# Substitutions in an antibody Fv modelled against L-rhamnose mutarotase

The target is L-rhamnose mutarotase from Rhodobacterales, an enzyme that interconverts the anomers of rhamnose. The site spans two largely helical stretches and their adjoining loops. The binder is an antibody Fv with a heavy chain (HC) and a light chain (LC).

Target sequence: MTRHLMATRILPSHVQEYLAMHRAPDPAVGPALLAHGHADYRLHLLGGYAIASFDYLGSDLDADRARLRALPELADWMACTKACQAPLSEAPNAPVWSPLQQIYPLQGER

Starting Fv: VH: QVQLQQSGPDVVRPGVSVKISCKGSGYTFTEYSMHWVKQSHAKSLEWIGVIYVKSDFTKYNQKFKGKAAITVDKSSSTAYLELARLTSEDSAIYYCASKYNTLALDYWGQGTSVTVSS VL: DIVLTQSPATLSVTPGDSVSLSCRASQTVQDILHWYQQKSHESPRLLIKYASELESGIPSRFSGSGSGTDFTLSINSVETEDFGMYFCQQSTTRRLTFGAGTKLELK

Computed backbone of the complex, before any changes:
């Protein structure tokens, strides 16, 4: 129902590795995203930033994303992609992926 | 320019450990990965593993699990390869190698020779 | 694990000859296949990345071709400085593997 955008930074030295991983992803990735409410998932790269876009069909996005990160069958995939990523913030314990702020339309307007 | 300078250990006895260093310069060390490659006397090259310096994430060739340990010291821009319980089969040249925005290893250290003498 | 088989093991040539070195992968590596040269007492040197992209500073007599499982490194008019070992290497699985190498030597 609700479209979400999230971003992370891809370390400049690992951009080609990150792109290559997504040319032949683990085949369990797509089904796992959908099973955890991430429909029509798209991943784009702009200027060293990866931007994920998806329709969220669940009731608790943070819980679904935590379950995704913990799937044993995706452990290697998640570790390898995370090694290419960095938080947008330099703050300690900053999340690797951050939601984008919607500035238009304002929340609840059409 | 990117430079990878390795330590020069020589001859060691069987059963001990050795720790090889690789100092990176000319780039932001934490933004790169560091690979280690073994070259045995018969010229063959074997990938040992990689460390992603910023995250400390390591990935090893299964053949070298329990034999090799890859670590970094970020403050000195130095990567290490430790080899445990050495045998004559560990006698080889060990290279550190790095890559920048490519899947090929475009930067190599000069190599460190390890000779295990019984 | 992806096995890379290089042939021939040794190639004896006279300067001026043109040669081709083969690398075959046990499963597809797409175009993510790289070639290195190693001269005596030196570190490996990247020649070609992604099957066919010549690395900066490498002479144009070197070229690469292939995709999937069959790859070729070609040297047009071999020069004396070209003698040494040549290795192929794949990076498709983040577990890197190398071929056993082809030795290019003076006939």
């Amino acid at each position: 129902m609700t479209r979400h955008l999230m971003a992370t930074r891809i370390l400049p030295s690992h951009v080609q590795e990150y792109l290559a991983m997504h040319r032949a992803p683990d085949p369990a990735v797509g089904p796992a995203l959908l099973a955890h409410g991430h429909a029509d998932y798209r991943l784009h790269l702009l200027g060293g930033y990866a931007i994920a876009s998806f329709d969220y069909l669940g009731s608790d996005l943070d819980a679904d994303r935590a379950r995704l990160r913990a799937l044993p069958e995706l452990a290697d995939w998640m570790a390898c992609t995370k090694a290419c990523q960095a938080p947008l913030s330099e703050a300690p314990n900053a999340p690797v992926w951050s939601p984008l702020q919607q500035i238009y339309p304002l929340q609840g307007e059409r | 320019q990117v430079q990878l300078q390795q330590s020069g250990p020589d001859v060691v006895r069987p059963g001990v450990s050795v720790k090889i260093s690789c100092k990176g310069s000319g780039y932001t060390f934490t933004e790169y990965s560091m690979h280690w490659v073994k070259q045995s006397h018969a010229k063959s090259l074997e990938w040992i593993g990689v460390i992603y310096v910023k995250s400390d994430f390591t990935k090893y060739n299964q053949k070298f699990k329990g034999k090799a340990a890859i670590t970094v010291d970020k403050s000195s821009s130095t990567a290490y390869l430790e080899l445990a319980r050495l045998t004559s089969e560990d006698s080889a040249i060990y290279y550190c190698a790095s890559k920048y925005n490519t899947l090929a290893l475009d930067y190599w250290g000069q190599g460190t020779s390890v000779t295990v003498s019984s | 694990d992806i096995v890379l088989t290089q042939s021939p093991a040794t190639l004896s040539v006279t300067p001026g000859d043109s040669v081709s070195l083969s690398c075959r992968a046990s499963q597809t590596v797409q175009d993510i296949l790289h070639w290195y040269q190693q001269k005596s007492h030196e570190s490996p040197r990247l020649l070609i990345k992604y099957a066919s992209e010549l690395e900066s500073g490498i002479p144009s007599r070197f070229s690469g071709s292939g995709s999937g499982t069959d790859f070729t490194l070609s040297i047009n008019s071999v020069e004396t400085e070209d003698f040494g070992m040549y290795f192929c290497q794949q990076s498709t699985t983040r577990r890197l593997t190398f071929g056993a190498g082809t030795k290019l030597e003076l006939k």

Numbering is sequential along each chain and follows no antibody scheme. Binder residues carry an HC or LC prefix; all others belong to the target. All structures are computer models, and every effect on binding is predicted from them rather than measured.

One stretch of the site runs from L11 to R23 and the other from D76 to A86. At the start, HC CDR-H3 lies along the first, while HC CDR-H2 and LC CDR-L3 reach both. Each step modifies the template, the best design so far, and is compared with it.

## 1. HC S55->T and HC F57->H

Predicted affinity following HC S55->T and HC F57->H turns out lower. In CDR-H2, HC T55 sits more closely against A83 than the serine does. HC F57 covers A79, C80 and A83, whereas HC H57 keeps A79 and turns to hydrogen-bond with D76. Less cover for this nonpolar patch may be the cost, although the two effects cannot be separated. The starting design remains the template.

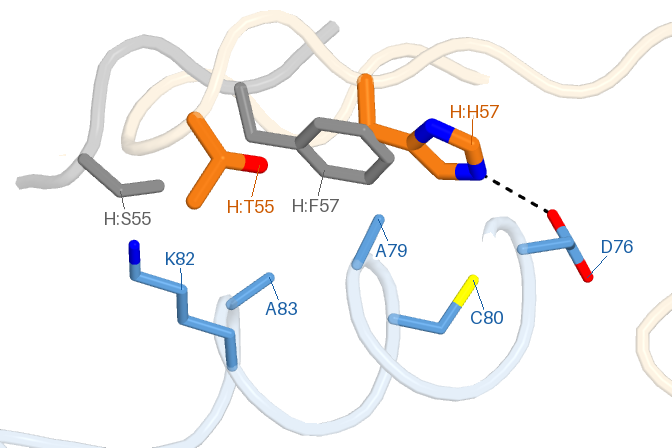
HC F57->H and HC S55->T near D76, A79, C80, K82 and A83, with old side chains in gray, new ones in orange and target residues in blue. Here and below, any dashes link polar atoms that lie close in one sampled model; a bond that most other predictions lack is treated as absent in the text.

## 2. HC S33->T and HC Y100->M

With HC S33->T and HC Y100->M installed, the Fv is predicted to be a far inferior binder. In the template, HC S33 in CDR-H1 grazes H14 and HC Y100 in CDR-H3 rests against S13. The variant cannot be placed reliably on the target, so contacts do not explain the loss or assign it to either substitution. Both are dropped.

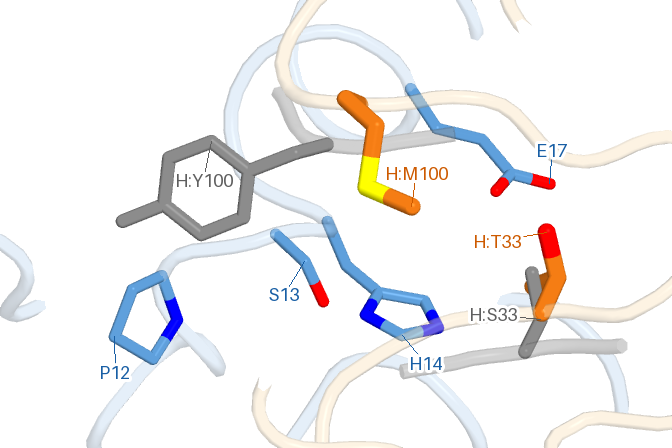
HC S33->T and HC Y100->M with target P12, S13, H14 and E17.

## 3. HC K54->R

When HC K54->R is introduced, the modelled complex is tighter. Both side chains lie against L11 in CDR-H2's part of the site, and both sit close to the like-charged R9. Arginine also reaches A86, suggesting that its longer reach and broad guanidinium group cover more of the loop surface. This variant becomes the template.

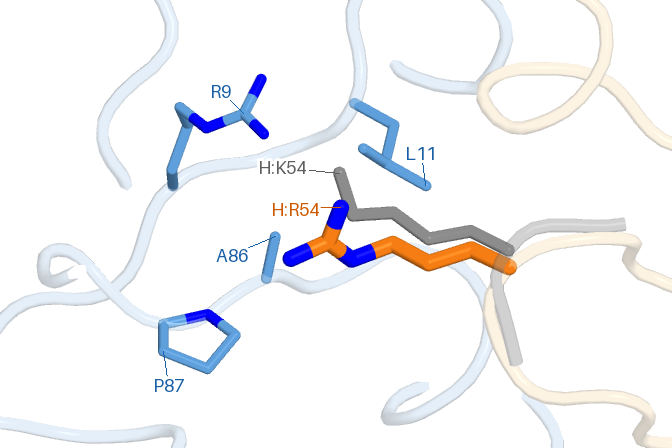
HC K54->R with target R9, L11, A86 and P87.

## 4. HC K59->N

Computed affinity following HC K59->N is lower. HC K59 in CDR-H2 forms a salt bridge with D76, while the shorter, neutral asparagine makes no lasting contact. The bridge from HC K99 to E17 also disappears. D76 appears to favor a long, positive partner here, and the lysine stays.

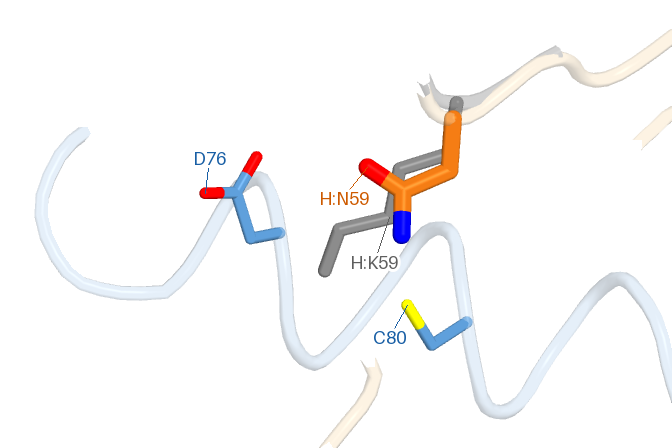
HC K59->N with target D76 and C80.

## 5. HC R54->I

With HC R54->I installed, the design is expected to bind far less well. Isoleucine only brushes L11 and gives up A86, and HC Y100 loses contact with P12. Removing the positive charge near R9 does not compensate, so reach probably matters more than that repulsion. The arginine is retained.

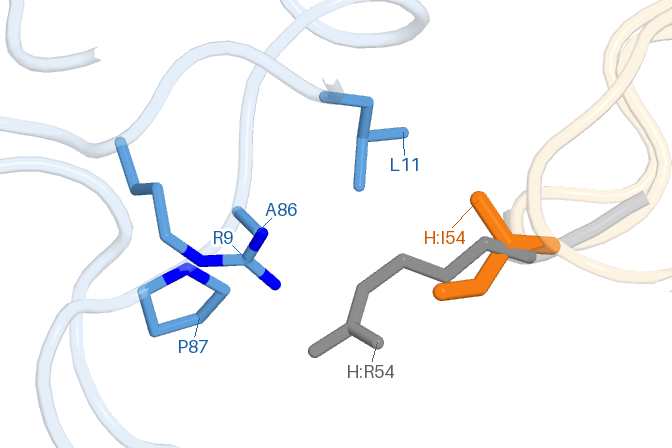
HC R54->I with target R9, L11, A86 and P87.

## 6. HC N101->W

When HC N101->W is introduced, the predicted complex is much weaker. HC N101 in CDR-H3 hydrogen-bonds backbone to backbone with S13 and also bonds to the backbone of Q16. Tryptophan merely skims Q16. HC Y100 leaves P12 and S13, and HC K99 loses E17, though LC Q30 gains a hydrogen bond to R23. The bulky indole probably unseats a closely fitted loop. The template is unchanged.

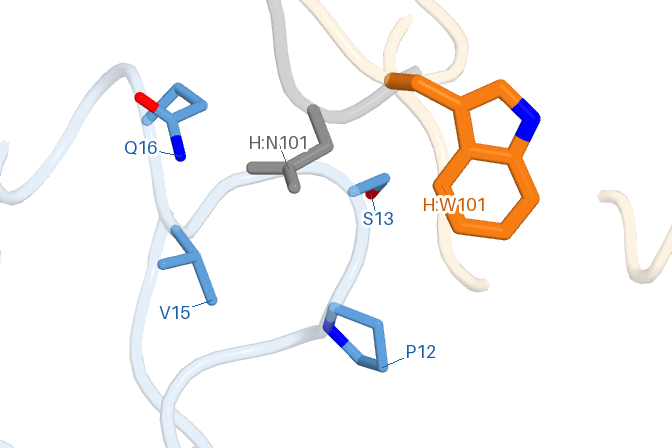
HC N101->W with target P12, S13, V15 and Q16.

## 7. HC Y32->L and HC S55->D

Predicted affinity following HC Y32->L and HC S55->D turns out higher. In CDR-H1, leucine exchanges the tyrosine's packing against S13 for light contact with S13 and H14. HC D55 replaces a marginal contact with A83 by a salt bridge to K82. HC R54 now hydrogen-bonds to the backbone of K82 and Q85, despite approaching the positive charge of K82.

Meanwhile, HC E31 loses its bridge to R9, and HC Y52 loses packing against H14 and E17. The new polar network plausibly outweighs these losses, but neither substitution is tested alone. Both enter the template.

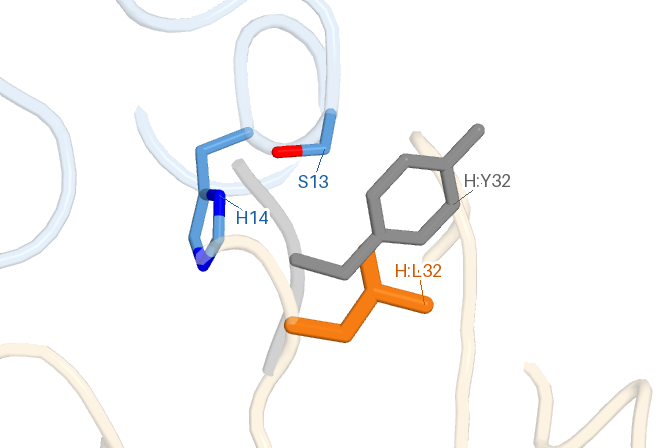
HC Y32->L with target S13 and H14.

## 8. HC Y100->A and LC R94->K

With HC Y100->A and LC R94->K installed, the Fv is predicted to be an inferior binder. Alanine gives up the tyrosine's contact with S13. LC R94 in CDR-L3 lies against M21 and C80 and forms a salt bridge with D76, but lysine holds none of these in this model. HC K99 and HC N101 also lose contacts. Either substitution could be responsible, and neither is kept.

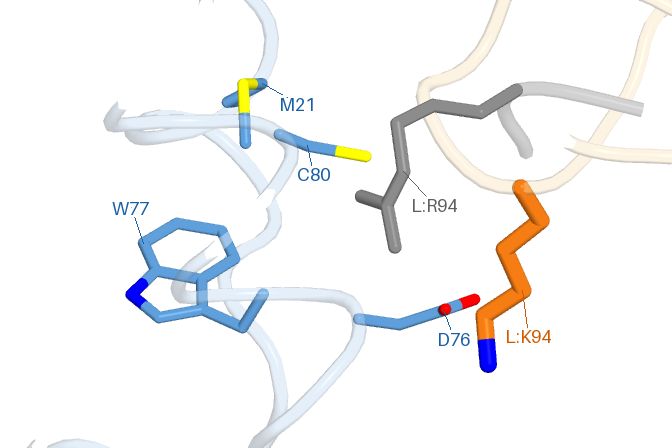
LC R94->K with target M21, D76, W77 and C80.

## 9. LC R94->Y

When LC R94->Y is introduced, the computed complex is much weaker. Tyrosine touches and hydrogen-bonds to D76, but lacks the salt bridge and the packing against M21 and C80. HC F57 also loses C80, and HC K99 loses E17. A rigid, neutral ring seems a poor replacement for a flexible chain that supplies both nonpolar surface and charge. The arginine stays.

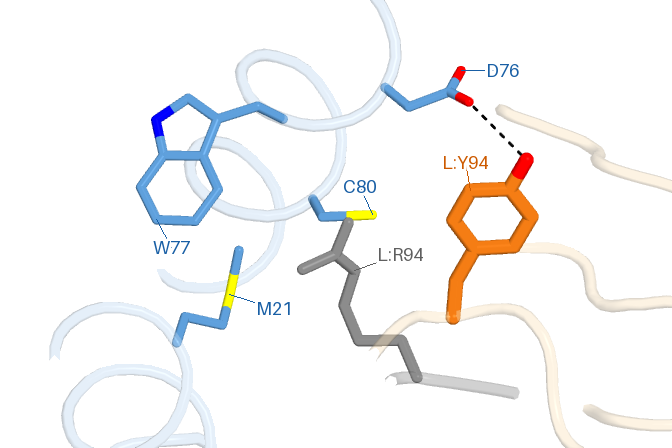
LC R94->Y with target M21, D76, W77 and C80.

## 10. HC D55->W

Modelled affinity following HC D55->W is far lower. Tryptophan spreads over K82, A83, P87 and V96 and hydrogen-bonds to the backbone of K82 and Q85. However, the salt bridge to K82 is gone, as are the bonds from HC R54 to that same backbone. The added surface apparently cannot make up for the original polar arrangement. The aspartate is retained.

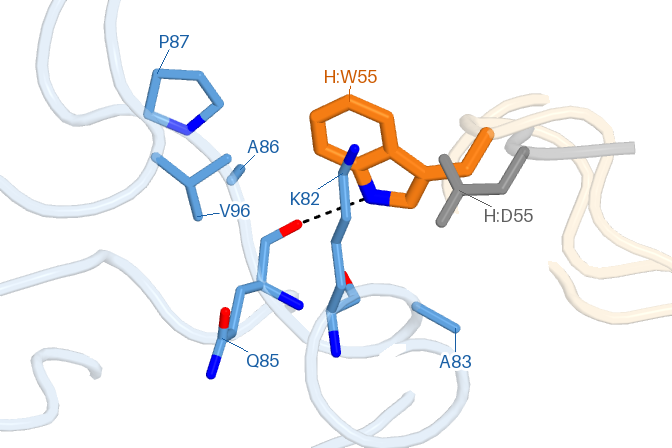
HC D55->W with target K82, A83, Q85, A86, P87 and V96.

## 11. HC E31->D

With HC E31->D installed, the Fv is predicted to be a roughly equivalent binder. Both acids make the same backbone hydrogen bond from CDR-H1 to S13, and HC Y52 regains packing against E17. With the bridge to R9 already absent, side-chain length seems to matter little. The template keeps glutamate.

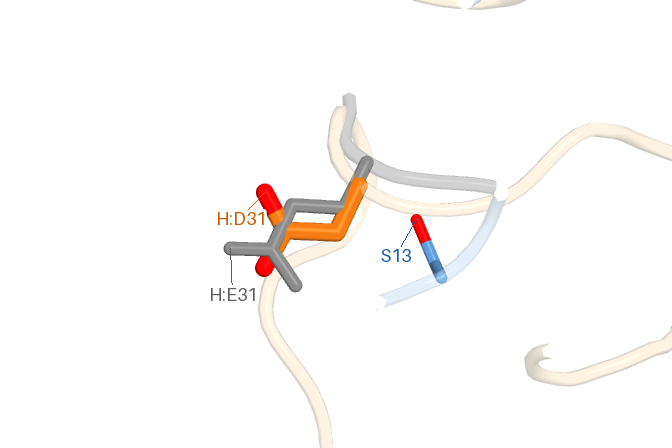
HC E31->D with target S13.

## 12. HC D55->M

When HC D55->M is introduced, the complex is expected to be much weaker. Methionine lies against K82 and A83 but cannot form the salt bridge. HC Y52 loses its hydrogen bond to E17 and its contact with A83, while HC R54 and HC F57 pick up A83 and A75, respectively. Together with step 10, this suggests that charge pairing serves this position better than hydrophobic bulk. Methionine is not adopted.

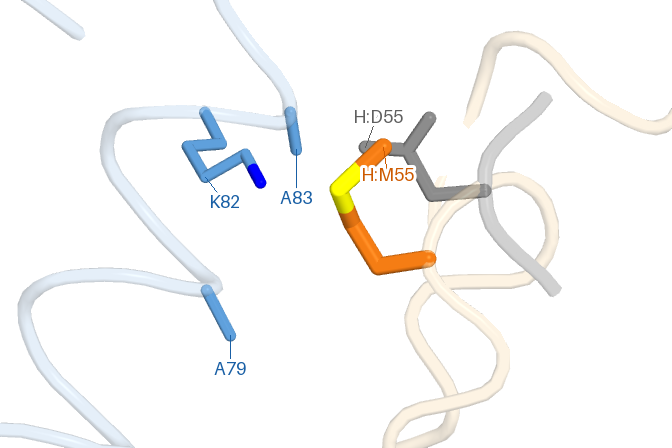
HC D55->M with target A79, K82 and A83.

## 13. HC K59->R

Predicted affinity following HC K59->R turns out higher. Lysine lies against D76 and forms a salt bridge with it. Arginine preserves the bridge and packs against C80 instead. Consistent with step 4, positive charge appears useful here, and the larger group may fit the helix face better. This variant becomes the template.

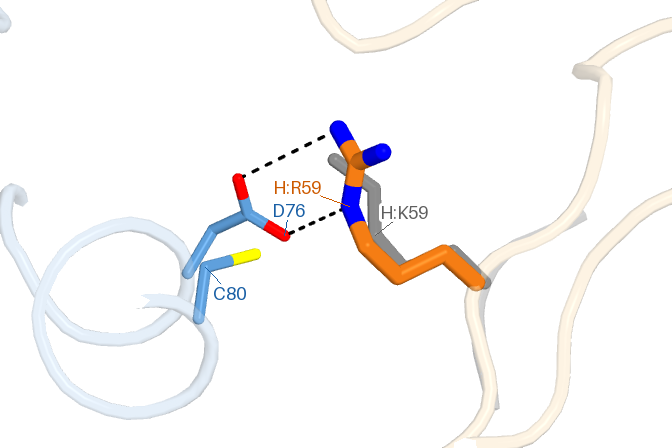
HC K59->R with target D76 and C80.

## 14. LC Y50->G and LC R94->G

With LC Y50->G and LC R94->G installed, the design is computed to be an inferior binder. Neither glycine maintains contact with the target. LC Y50 in CDR-L2 only grazes Q16, whereas LC R94 engages M21, C80 and D76. Losing the arginine is the likelier cause, though this is not isolated and glycine may also loosen either loop. Both substitutions are dropped.

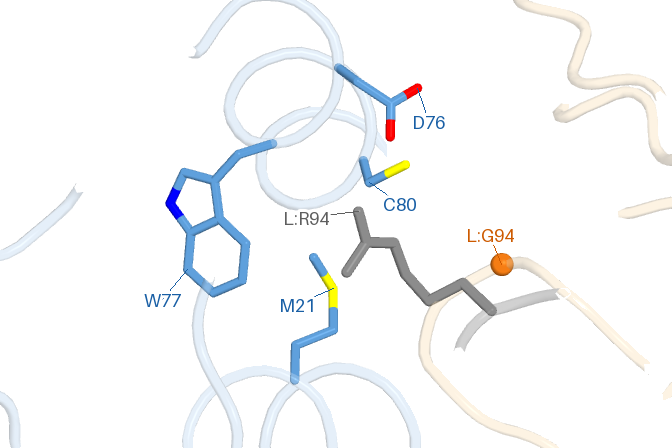
LC R94->G with target M21, D76, W77 and C80.

## 15. HC K99->Y

When HC K99->Y is introduced, the modelled complex is about as tight as before. A hydrogen bond to E17 replaces the salt bridge from this CDR-H3 position. HC Y100 and HC N101 gain contacts around P12 and V15, while HC L103 loses A20. These changes may offset one another, and E17 seems to accept a neutral partner. The template keeps lysine.

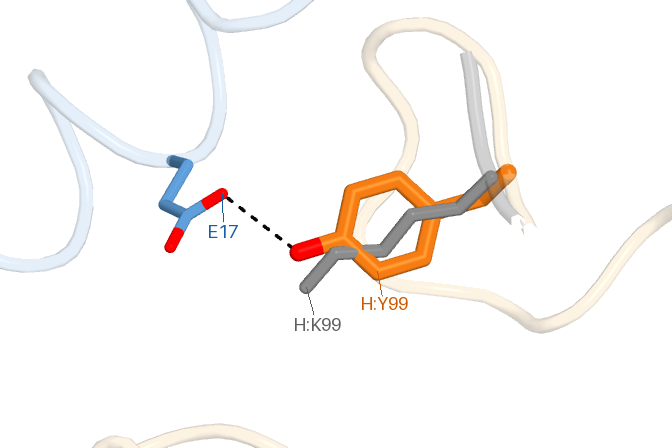
HC K99->Y with target E17.

## 16. HC Y100->G and LC R94->K

Predicted affinity following HC Y100->G and LC R94->K is far lower. This time lysine keeps D76 and C80, losing only M21. Glycine retains just a trace of the contact with S13, HC N101 loses P12 and its backbone bond to S13, and HC K99 loses E17. The pattern suggests a disturbed CDR-H3, although the lysine may contribute. The template is unchanged.

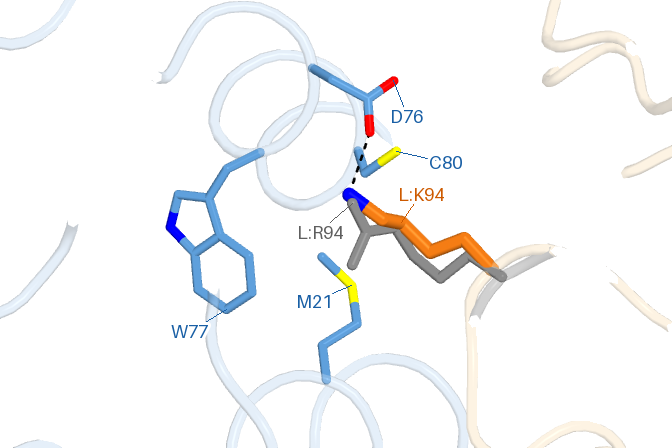
LC R94->K with target M21, D76, W77 and C80.

## 17. HC Y100->H

With HC Y100->H installed, the Fv is expected to be an inferior binder. The smaller ring hardly reaches S13. HC K99 loses E17, and HC N101 loses its hydrogen bond to V15 and its packing against Q16. This single substitution suggests that tyrosine both contacts the target and helps position its neighbors. The tyrosine stays.

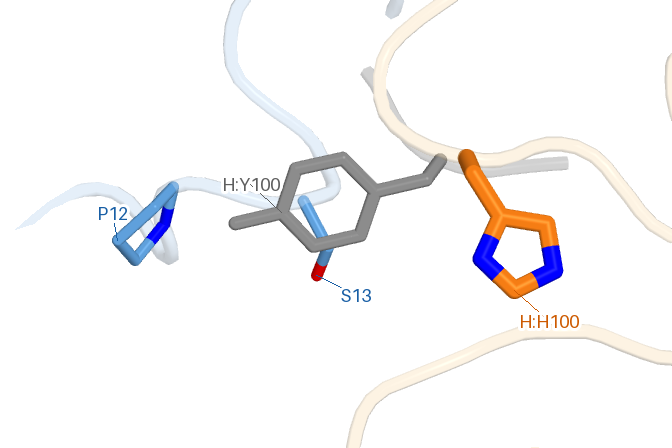
HC Y100->H with target P12 and S13.

## Final design and interface preferences

The best design is the template from step 13, carrying HC Y32->L, HC K54->R, HC S55->D and HC K59->R. It is predicted to bind far better than the starting Fv, and its interface is modelled with confidence.

Final Fv: VH: QVQLQQSGPDVVRPGVSVKISCKGSGYTFTELSMHWVKQSHAKSLEWIGVIYVRDDFTRYNQKFKGKAAITVDKSSSTAYLELARLTSEDSAIYYCASKYNTLALDYWGQGTSVTVSS VL: DIVLTQSPATLSVTPGDSVSLSCRASQTVQDILHWYQQKSHESPRLLIKYASELESGIPSRFSGSGSGTDFTLSINSVETEDFGMYFCQQSTTRRLTFGAGTKLELK

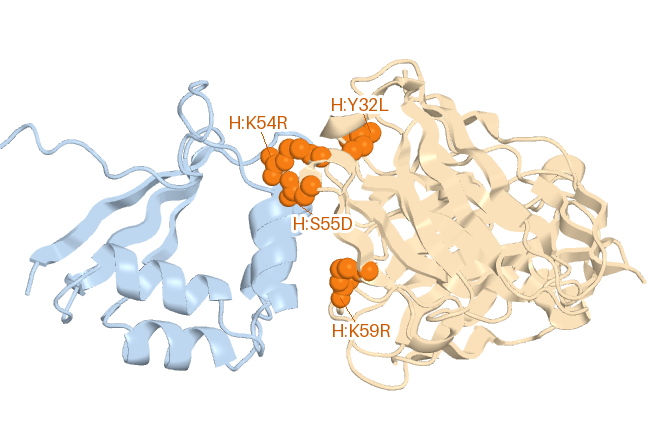
The whole final complex, with the target in pale blue, the binder in pale orange and side chains that differ from the start as orange spheres.

Along the stretch from D76 to A86, the predictions favor complementary charges around a nonpolar patch. HC R59 and LC R94 each pair with D76 and cover C80, with LC R94 also reaching M21. HC D55 pairs with K82, and the long HC R54 bonds to the backbone of K82 and Q85. HC F57 covers A79 and C80, though its value is not tested alone.

Around P12 to A20, the predictions favor a close CDR-H3 fit, with tyrosine at HC 100 and a compact, hydrogen-bonding asparagine at HC 101. HC Y52 and HC L103 also meet E17 but are never varied. There is latitude at HC 31, where either acid serves, and at HC 99, where lysine or tyrosine can partner E17.

The models argue against hydrophobic replacements at HC 54 and HC 55, neutral ones at HC 59 and LC 94, a smaller residue at HC 100 and bulk at HC 101. Added contact area is not favored when it displaces the polar network.